Interviewer: The target is the RmlD-like substrate binding domain-containing protein from Bacillus.

Target sequence: MKKLLILGASGLIGKALAEQVREDFKIYATYHSAVNRTVSERDIQLDVGDPGAAGSLISSIRPDITVSCLRGDFSAQLKFHQELAEAMKDGNSMLYYFSTANVFDGDFSKHHNENDMPQSQTDYGRFKIRCESMLQGVLGERAAIIRIPAIWGKKSQRLSHLKDALQKKEGMEAYTNLACNHLTDVQLARAVSYMMENRLKGIFHLGTKDMLSQFAFAARLAERLPGNQESIRPVIFEDEHNSYHFGLESIRQDIPPHLVFSHDDMIEELLK

Starting nanobody, numbered sequentially: EVQLVESGGGLVQAGGSLRLSCVASGIDFDSLVLAWYRQPPGNERDWVATIFVVRTSYADSVKGRFTVSRDNAKNTLYLQMNSLEPEDTATYYCWDNDNFIWGQGTLVTVSS

The predicted pose of the binder on its target:
């Protein structure tokens, strides 16, 4: 049975991935806080700030696949991932690194595909671009980059806050002219499982194949939920005469059609 | 879990200044779409300012007098309010558009 190391396994994505592949891998999972988080029987406490921690994990576990879902201090993460890549450099294992739609937050004139050049005006987006470039520089094709939009889950804060807003007078605001795509934690985990099983390489944009404005997406969720749909108030982002695009398009043809989801598929999965 | 806590409200005389703060707990703070709204007594909540990435925008009624900014190291959103007028009296709320969260609000009273 192949060994899978999940870095930062206590979050929404890490838990969904571990559950998706629990019968396929010997899972080693890291967490930062010791509080009641068991993704596997091989949970490992990790402080990304500890020098040599990345090398120690790789040398002791010798994973066939590593997936990084880490969060936290950008400088500490950059150093950790550099150590991780150096420790993996002379081996044959794959790294799947979660990146973000924010690598394109310097250009809202269009949605972006995997061939578009990243450009970011935030520390977060620039940090992710630096990690992408460094990992591919050290590991080449063995570093696969997975860019994602906002990920939703049945237990996600986003869903619980939307449900609360529908029940309360204060409600919520949603932009009519800012569009993106979405994906559930479960659907993301299915796609990533396929990519790991088939050792797919390169840059991946994982999200629904269609785009919705923030308002349209929230309204469609509200149609399926109890509460007052008028609690979702339409608002304009910046300039009413402009449309703003923050979606991840994909031009890849090696993901099978049953793992390319529409918003209809995403909403059904989220609310079933 | 993201939480928003406003502070800095109070009583100020017309022509004065205040700076409001909103502390957010989140690891990707500077990638959030964050906004200030205000609710005058007995009235509906009005948009004041938005910040996303380096882009800022303002309601016409506050343009030139208010400045939205953020300190990513402190996970804090600011609203600098200058040349305050009695019609600026309201409860001010910060809003996280990505996680759909309102703060608790902080009251600003501008006396003539």
């Amino acid at each position: 049975m192949k060994k899978l190391l999940i870095l930062g396994a206590s979050g929404l994505i890490g838990k969904a991935l571990a559950e998706q592949v629990r019968e396929d891998f010997k899972i080693y999972a890291t967490y930062h806080s010791a509080v009641n988080r068991t993704v596997s029987e091989r949970d490992i406490q990790l402080d990304v700030g500890d020098p040599g921690a990345a090398g120690s994990l790789i040398s002791s576990i010798r994973p066939d696949i590593t997936v990084s879902c880490l969060r936290g201090d950008f400088s500490a993460q950059l150093k950790f991932h550099q150590e991780l890549a150096e420790a993996m450099k002379d081996g044959n294992s794959m790294l799947y690194y979660f990146s973000t739609a924010n690598v394109f937050d310097g250009d809202f004139s269009k949605h972006h595909n995997e061939n578009d050049m990243p450009q970011s005006q935030t520390d977060y987006g620039r940090f992710k671009i630096r990690c992408e470039s460094m990992l591919q520089g050290v590991l080449g094709e063995r570093a696969a980059i997975i860019r994602i939009p906002a990920i939703w889950g049945k237990k996600s804060q986003r869903l619980s806050h939307l449900k609360d807003a529908l029940q309360k007078k204060e409600g919520m605001e949603a932009y009519t002219n800012l569009a993106c795509n979405h994906l559930t934690d479960v659907q993301l985990a299915r796609a990533v499982s396929y990519m790991m099983e088939n050792r797919l390489k390169g840059i991946f944009h994982l999200g629904t194949k269609d785009m919705l404005s923030q308002f349209a997406f929230a309204a469609r969720l509200a149609e399926r939920l109890p509460g007052n749909q008028e609690s979702i108030r339409p608002v304009i982002f910046e300039d009413e005469h402009n449309s703003y695009h923050f979606g991840l398009e994909s031009i890849r043809q090696d993901i099978p059609p049953h793992l390319v989801f529409s918003h209809d598929d995403m909403i059904e999965e989220l609310l079933k | 879990e993201v939480q928003l806590v406003e502070s800095g409200g109070g009583l100020v005389q017309a022509g004065g200044s205040l700076r409001l703060s909103c502390v957010a707990s989140g690891i990707d703070f500077d990638s959030l779409v964050l906004a200030w709204y205000r609710q005058p007594p007995g009235n509906e909540r009005d948009w004041v300012a938005t910040i996303f990435v380096v882009r800022t925008s303002y309601a016409d009624s506050v343009k030139g007098r208010f400045t939205v900014s953020r300190d990513n190291a402190k996970n804090t959103l600011y609203l600098q309010m200058n040349s305050l007028e009695p019609e600026d009296t309201a409860t001010y709320y910060c809003w996280d558009n990505d996680n759909f969260i309102w703060g608790q609000g902080t009251l600003v009273t501008v006396s003539s």

Designer: Every structure and outcome here is computed rather than measured.

Interviewer: The first step is F52L, in CDR2, where the phenylalanine rests against target F108, F237 and F246. Does predicted binding survive intact?

Designer: No, it weakens, and no reliable pose emerges. In this setting, leucine may cover that aromatic patch less well than a ring does.

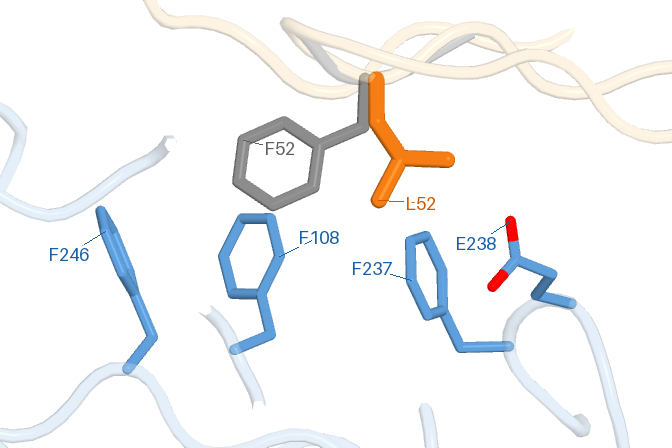
F52L on the earlier pose near target F108, F237 and F246, with the old side chain gray, the new orange and target residues blue. Dashes in these pictures mark polar contacts in a single prediction; some don't hold up in repeat predictions, and the text doesn't count them.

Interviewer: Next come S31T, F52M and N99D. S31 touches target Y124, F52 meets the aromatic patch, and N99's backbone hydrogen-bonds to target H161. Is this a predicted upgrade?

Designer: No, a downgrade, with an uncertain pose. Losing the ring at 52 could matter again, but the added branch at 31 or charge at 99 might too.

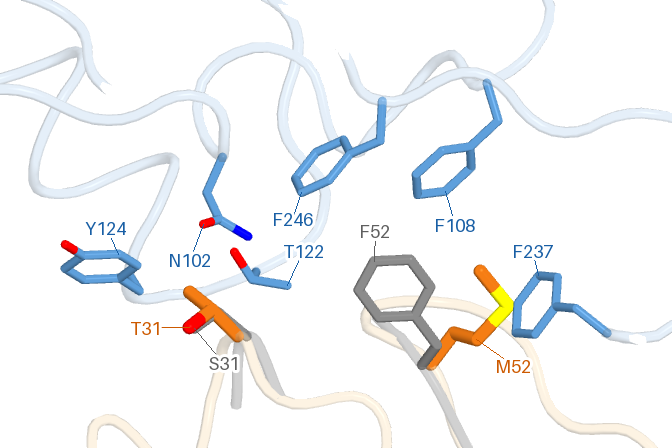
F52M and S31T on the earlier pose, near target F108, Y124, F237 and F246.

Interviewer: Take D30P, S57G and F100H. In CDR1, D30 touches target T122 and hydrogen-bonds to the backbone of D123 and Y124. S57 contacts target E238, and F100, in CDR3, meets target W152 and M172. Is predicted affinity better?

Designer: No, poorer, and the binder can't be placed confidently. Proline removes hydrogen-bonding groups, glycine adds flexibility, and histidine brings polarity to a hydrophobic site. Any could contribute.

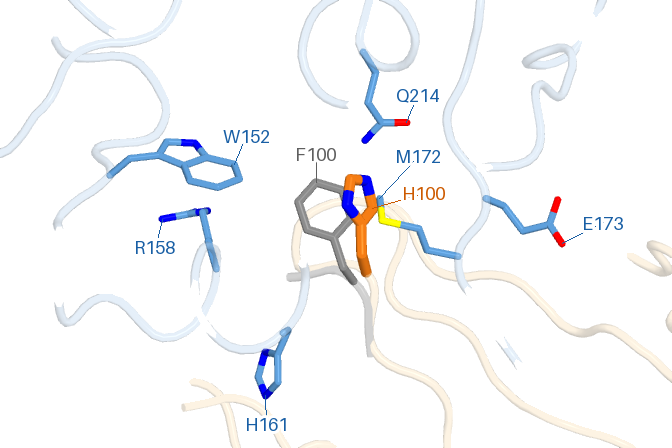
F100H on the earlier pose, near target W152, H161 and M172.

Interviewer: D30G and F100Y alter those same contacts at 30 and 100. Plainly, are they expected to help or harm?

Designer: They harm, leaving no dependable pose. Tyrosine keeps the ring while glycine loses the whole side chain, so I suspect D30G, though the pair can't be separated.

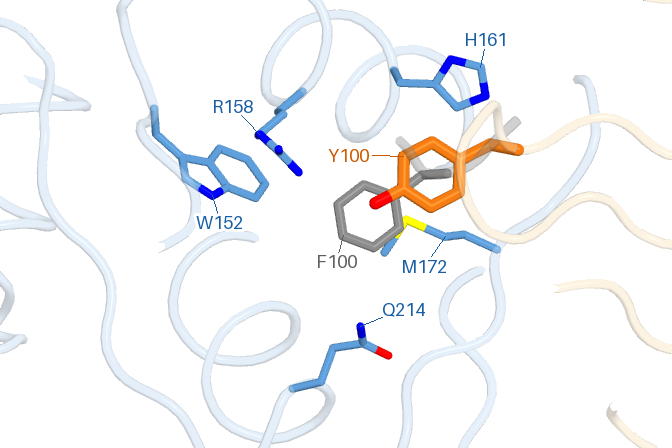
F100Y near target W152, R158, H161 and M172.

Interviewer: Now F29Y, F52L and F100W. F29 has no stable target contact, F52 lies on the aromatic patch, and F100 on target W152 and M172. Does modelled binding hold up?

Designer: Yes, and it improves greatly, making this the current lead. W100 keeps both partners, reaches target L162 and A218, and makes a backbone hydrogen bond to H161. L52 meets target F108, F237 and Y244, while Y29 still lacks a steady partner. Binder D30 gains a backbone bond to target N102 and no longer crowds the like-charged D123.

The larger ring may fill its pocket better, but no edit earns the credit alone. F52L hurt by itself, so its neighbors seem to matter.

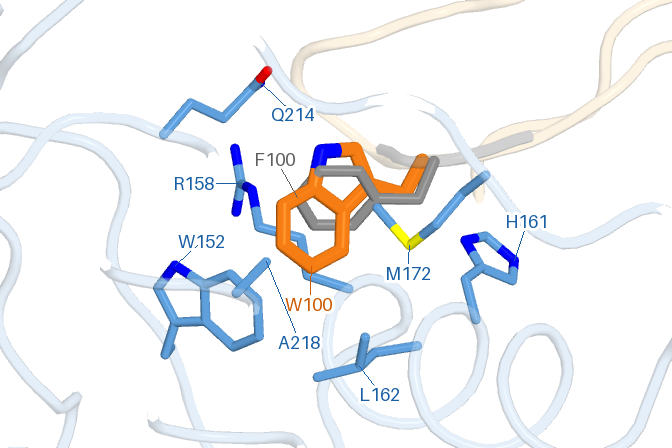
F100W among target W152, H161, L162, M172 and A218.

Interviewer: V54I changes a CDR2 valine touching target Q121. Is it a computed upgrade over the current lead?

Designer: No, a sideways move, so valine stays. Isoleucine touches the same glutamine, and its extra carbon apparently finds nothing more to bury.

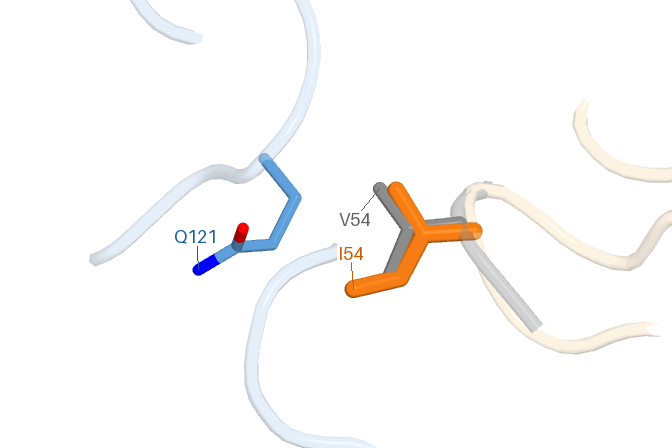
V54I beside target Q121.

Interviewer: What about V53A with W100Y? V53 contacts target F108 and Q121, and W100 occupies the pocket of target W152, L162, M172 and A218. Do they give better predicted affinity?

Designer: Yes, better affinity, and both are carried forward. A53 sits against target D105 and F108. Y100 gives up A218 but lies against W152, H161, L162 and M172, so the pocket evidently doesn't require tryptophan. Alanine may let CDR2 settle more comfortably, though either edit could supply the gain.

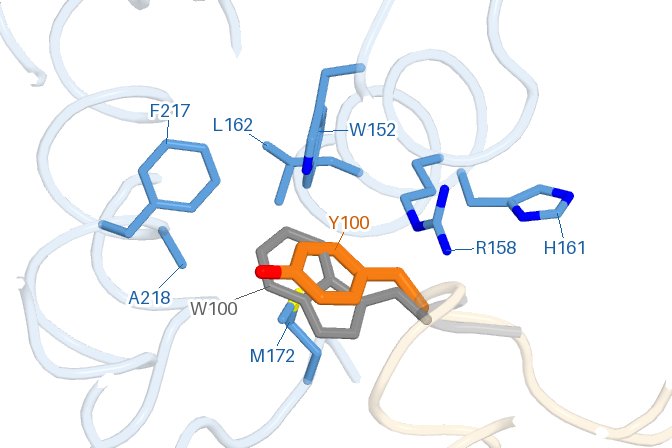
W100Y among target W152, H161, L162, M172 and A218.

Interviewer: Then A53D and N97D. A53 touches target D105 and F108, while N97 rests on target Y175 and hydrogen-bonds to Q214. Do they help or harm in the prediction?

Designer: They harm it badly, and no convincing pose remains. Aspartate at 53 would face the target's own acidic D105, and at 97 it removes a side-chain hydrogen-bond donor. Either could be costly.

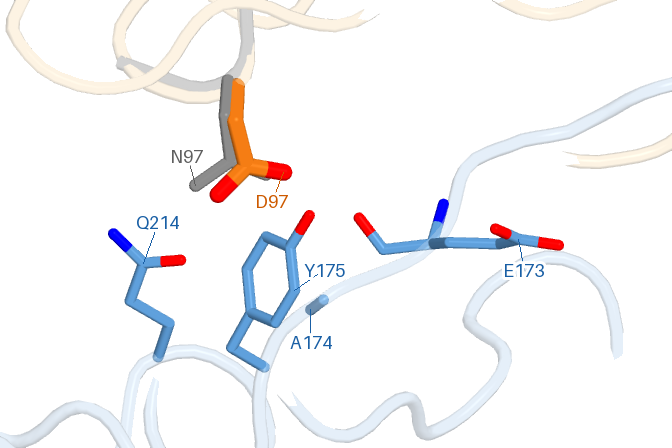
N97D on the earlier pose, near target E173, Y175 and Q214.

Interviewer: Consider D98L and Y100F. D98's backbone bonds to target R158, and Y100 contacts target W152, H161, L162 and M172. Does predicted binding come through intact?

Designer: Yes, essentially unchanged, so neither is kept. L98 only grazes target R158 and Q214, and F100 retains all but H161. Binder N97 gains backbone bonds to target E173 and Q214, perhaps compensating. The ring at 100 seems more important than its hydroxyl.

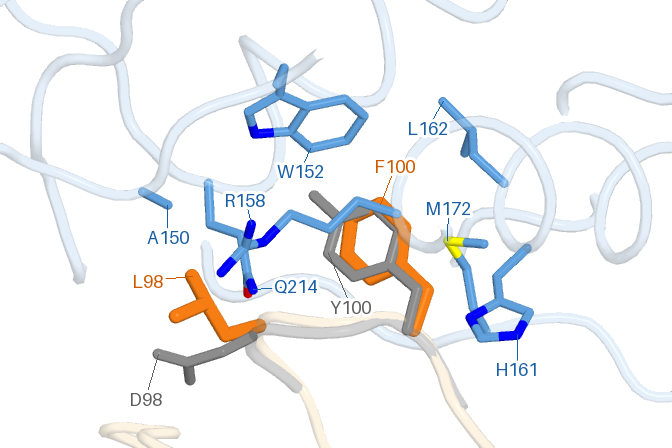
Y100F and D98L near target W152, R158, L162, M172 and Q214.

Interviewer: D28I replaces a CDR1 aspartate that touches target R71 and hydrogen-bonds to the backbone of G72. Is that a predicted upgrade?

Designer: Yes, it's an upgrade, and it becomes the current lead. I28 makes no lasting target contact, but its neighbors do. I27 now meets target R71, Y29 bonds to the backbone of target G72, and L32 reaches target L178. The benefit is probably indirect, through a rearranged loop.

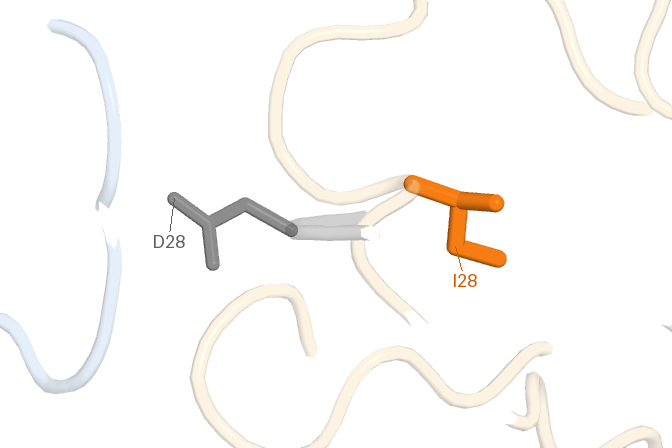
D28I, with the old binder laid onto the new pose and no target residue close enough to draw.

Interviewer: Next are D30R and Y100M. D30 now forms a salt bridge with target R71, bonds through its backbone to N102 and touches Y124. Y100 sits in the target's W152 pocket. Is computed affinity better?

Designer: No, far poorer, without a trustworthy pose. Arginine would put a positive charge beside R71, and methionine swaps a flat ring for a flexible chain. Both are plausible causes.

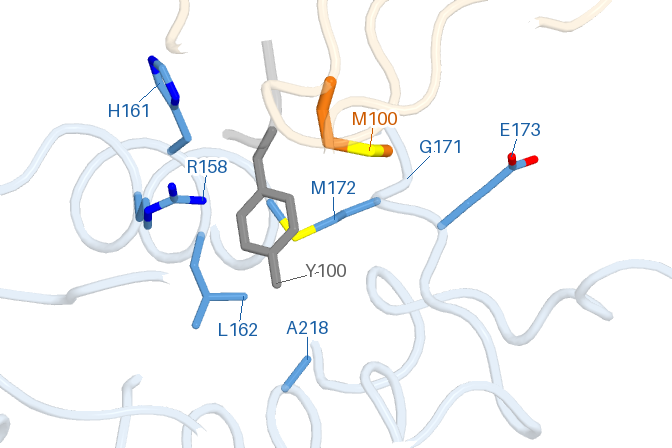
Y100M near target H161, L162, M172 and A218.

Interviewer: Now D30S, L32P and T56I. D30 pairs with target R71, L32 nestles against target F108, L178 and F246, and T56 just brushes target F237. Is the forecast help or harm?

Designer: Severe harm, with the pose unresolved. Serine can't form the salt bridge, and proline could distort CDR1 while losing leucine's hydrophobic reach. T56I's share is unknown.

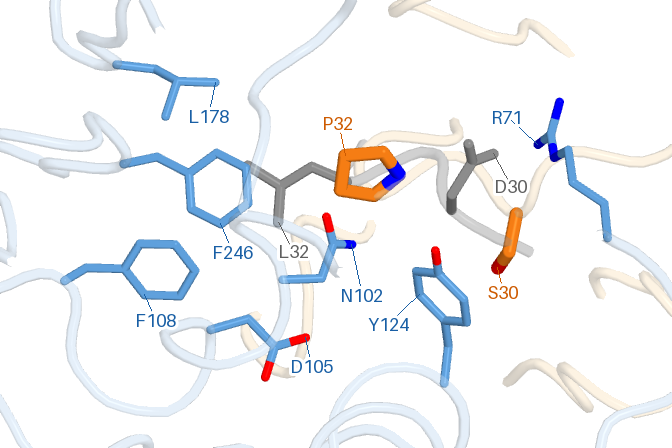
L32P and D30S on the earlier pose, near target R71, F108, L178 and F246.

Interviewer: V54I returns, with the valine now touching target Q121 and T122. Does modelled binding survive?

Designer: Yes, intact but no better, so valine remains. Isoleucine contacts only Q121. In both backgrounds, this position seems indifferent to the extra carbon.

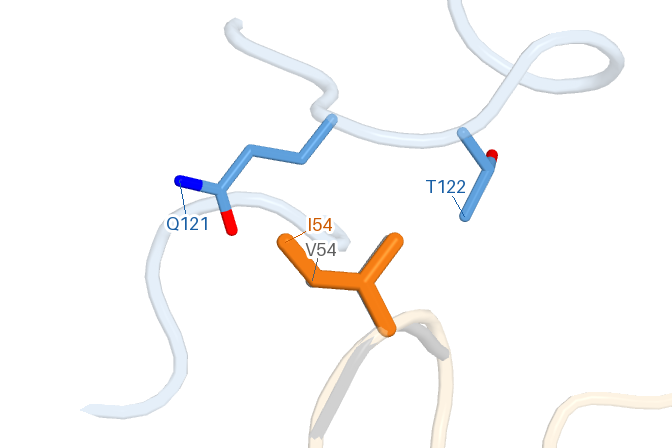
V54I beside target Q121 and T122.

Interviewer: D30T alone changes the aspartate contacting target R71, N102 and Y124. Is it an expected upgrade?

Designer: No, a downgrade. Threonine keeps the backbone bond to N102 and the Y124 contact but loses the salt bridge. Binder Y29 and Y37 also lose packing against target G72 and E173, respectively. This single edit is the clearest evidence that the negative charge matters.

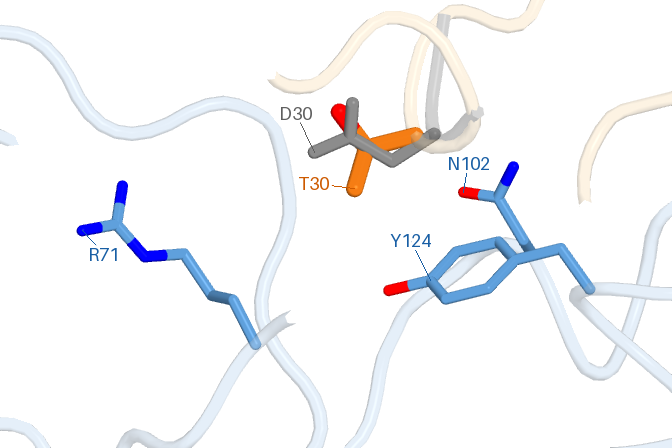
D30T near target R71, N102 and Y124.

Interviewer: Take L32V with R55Y. L32 meets target F108, L178 and F246, and R55 lies along target F108, F237 and Y244. Do they offer better predicted affinity?

Designer: No, much poorer, and the binder shifts. V32 has no consistent contact, and Y55 keeps only F237. Valine may be too short, and tyrosine too rigid to follow arginine's path. Both lose F108, so I can't apportion the damage.

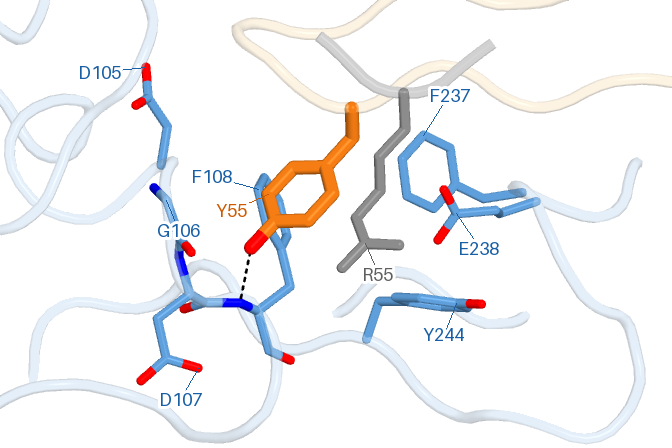
R55Y near target F108, F237 and Y244.

Interviewer: I101G alters the CDR3 residue resting on target H161. Plainly, is it predicted to help or harm?

Designer: It harms, by a wide margin. Glycine hardly reaches H161, and distant binder D30 loses its backbone bond to target N102. Isoleucine probably both covers the histidine and steadies the loop.

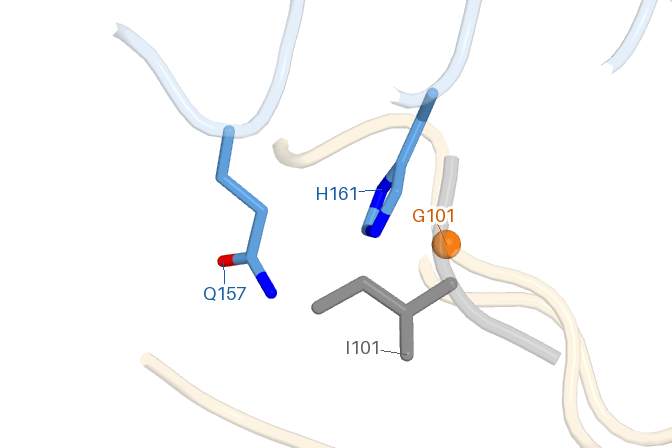
I101G near target Q157 and H161.

Interviewer: Then D30G, A53G and R55Y. D30 pairs with target R71, A53 touches target D105 and F108, and R55 spans target F108, F237 and Y244. Does computed binding survive?

Designer: No, it weakens sharply, and no pose is credible. The salt bridge becomes impossible, and two glycines may loosen the loops. R55Y's own effect remains unclear.

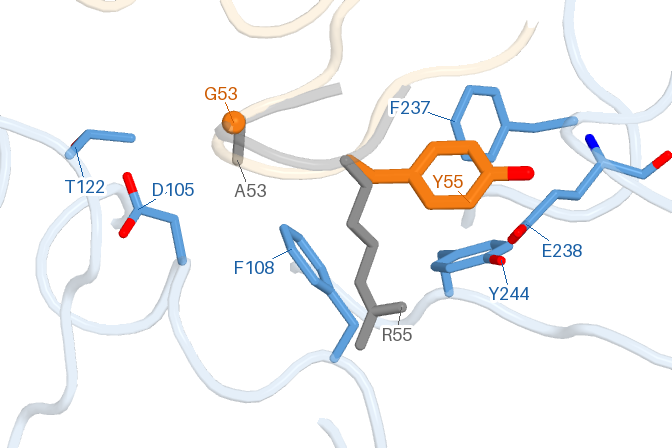
R55Y and A53G on the earlier pose, near target D105, F108, F237 and Y244.

Interviewer: Which design is best overall?

Designer: The one carrying D28I, F29Y, F52L, V53A and F100Y. Its interface is confidently modelled, and its predicted binding is far better than the starting design's.

Its sequence is: EVQLVESGGGLVQAGGSLRLSCVASGIIYDSLVLAWYRQPPGNERDWVATILAVRTSYADSVKGRFTVSRDNAKNTLYLQMNSLEPEDTATYYCWDNDNYIWGQGTLVTVSS

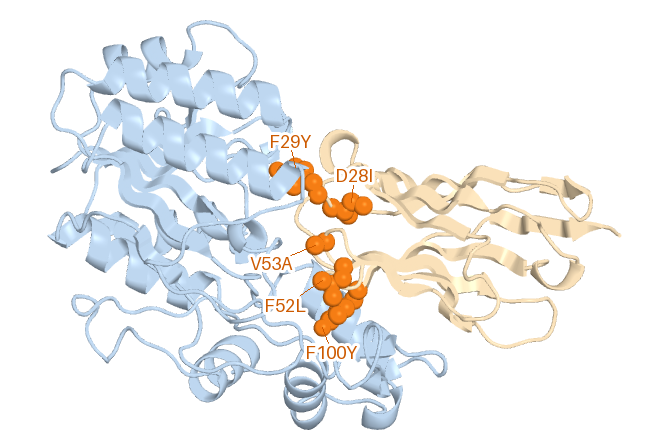
The final complex, with the target pale blue, the binder pale orange and side chains that differ from the start as orange spheres.

Interviewer: What does this target want from a binder?

Designer: The predictions favor an aromatic ring at binder position 100, against target W152, L162 and M172, with isoleucine at 101 covering target H161. In CDR1 they favor aspartate at 30 to pair with target R71, and isoleucine over aspartate at 28, apparently helping Y29 reach target G72.

The target's aromatic patch around F108 and F237 is served by binder L32, L52, a small A53 and a long R55, while N97 bonds to target Q214. Support for those choices comes from combined edits, and L52 depends on its background. Position 54 accepts valine or isoleucine.

The predictions argue against removing the charge at 30 or the side chain at 101. More tentatively, avoid acids at 53 and 97, a shorter residue or proline at 32, tyrosine at 55, and histidine or methionine at 100.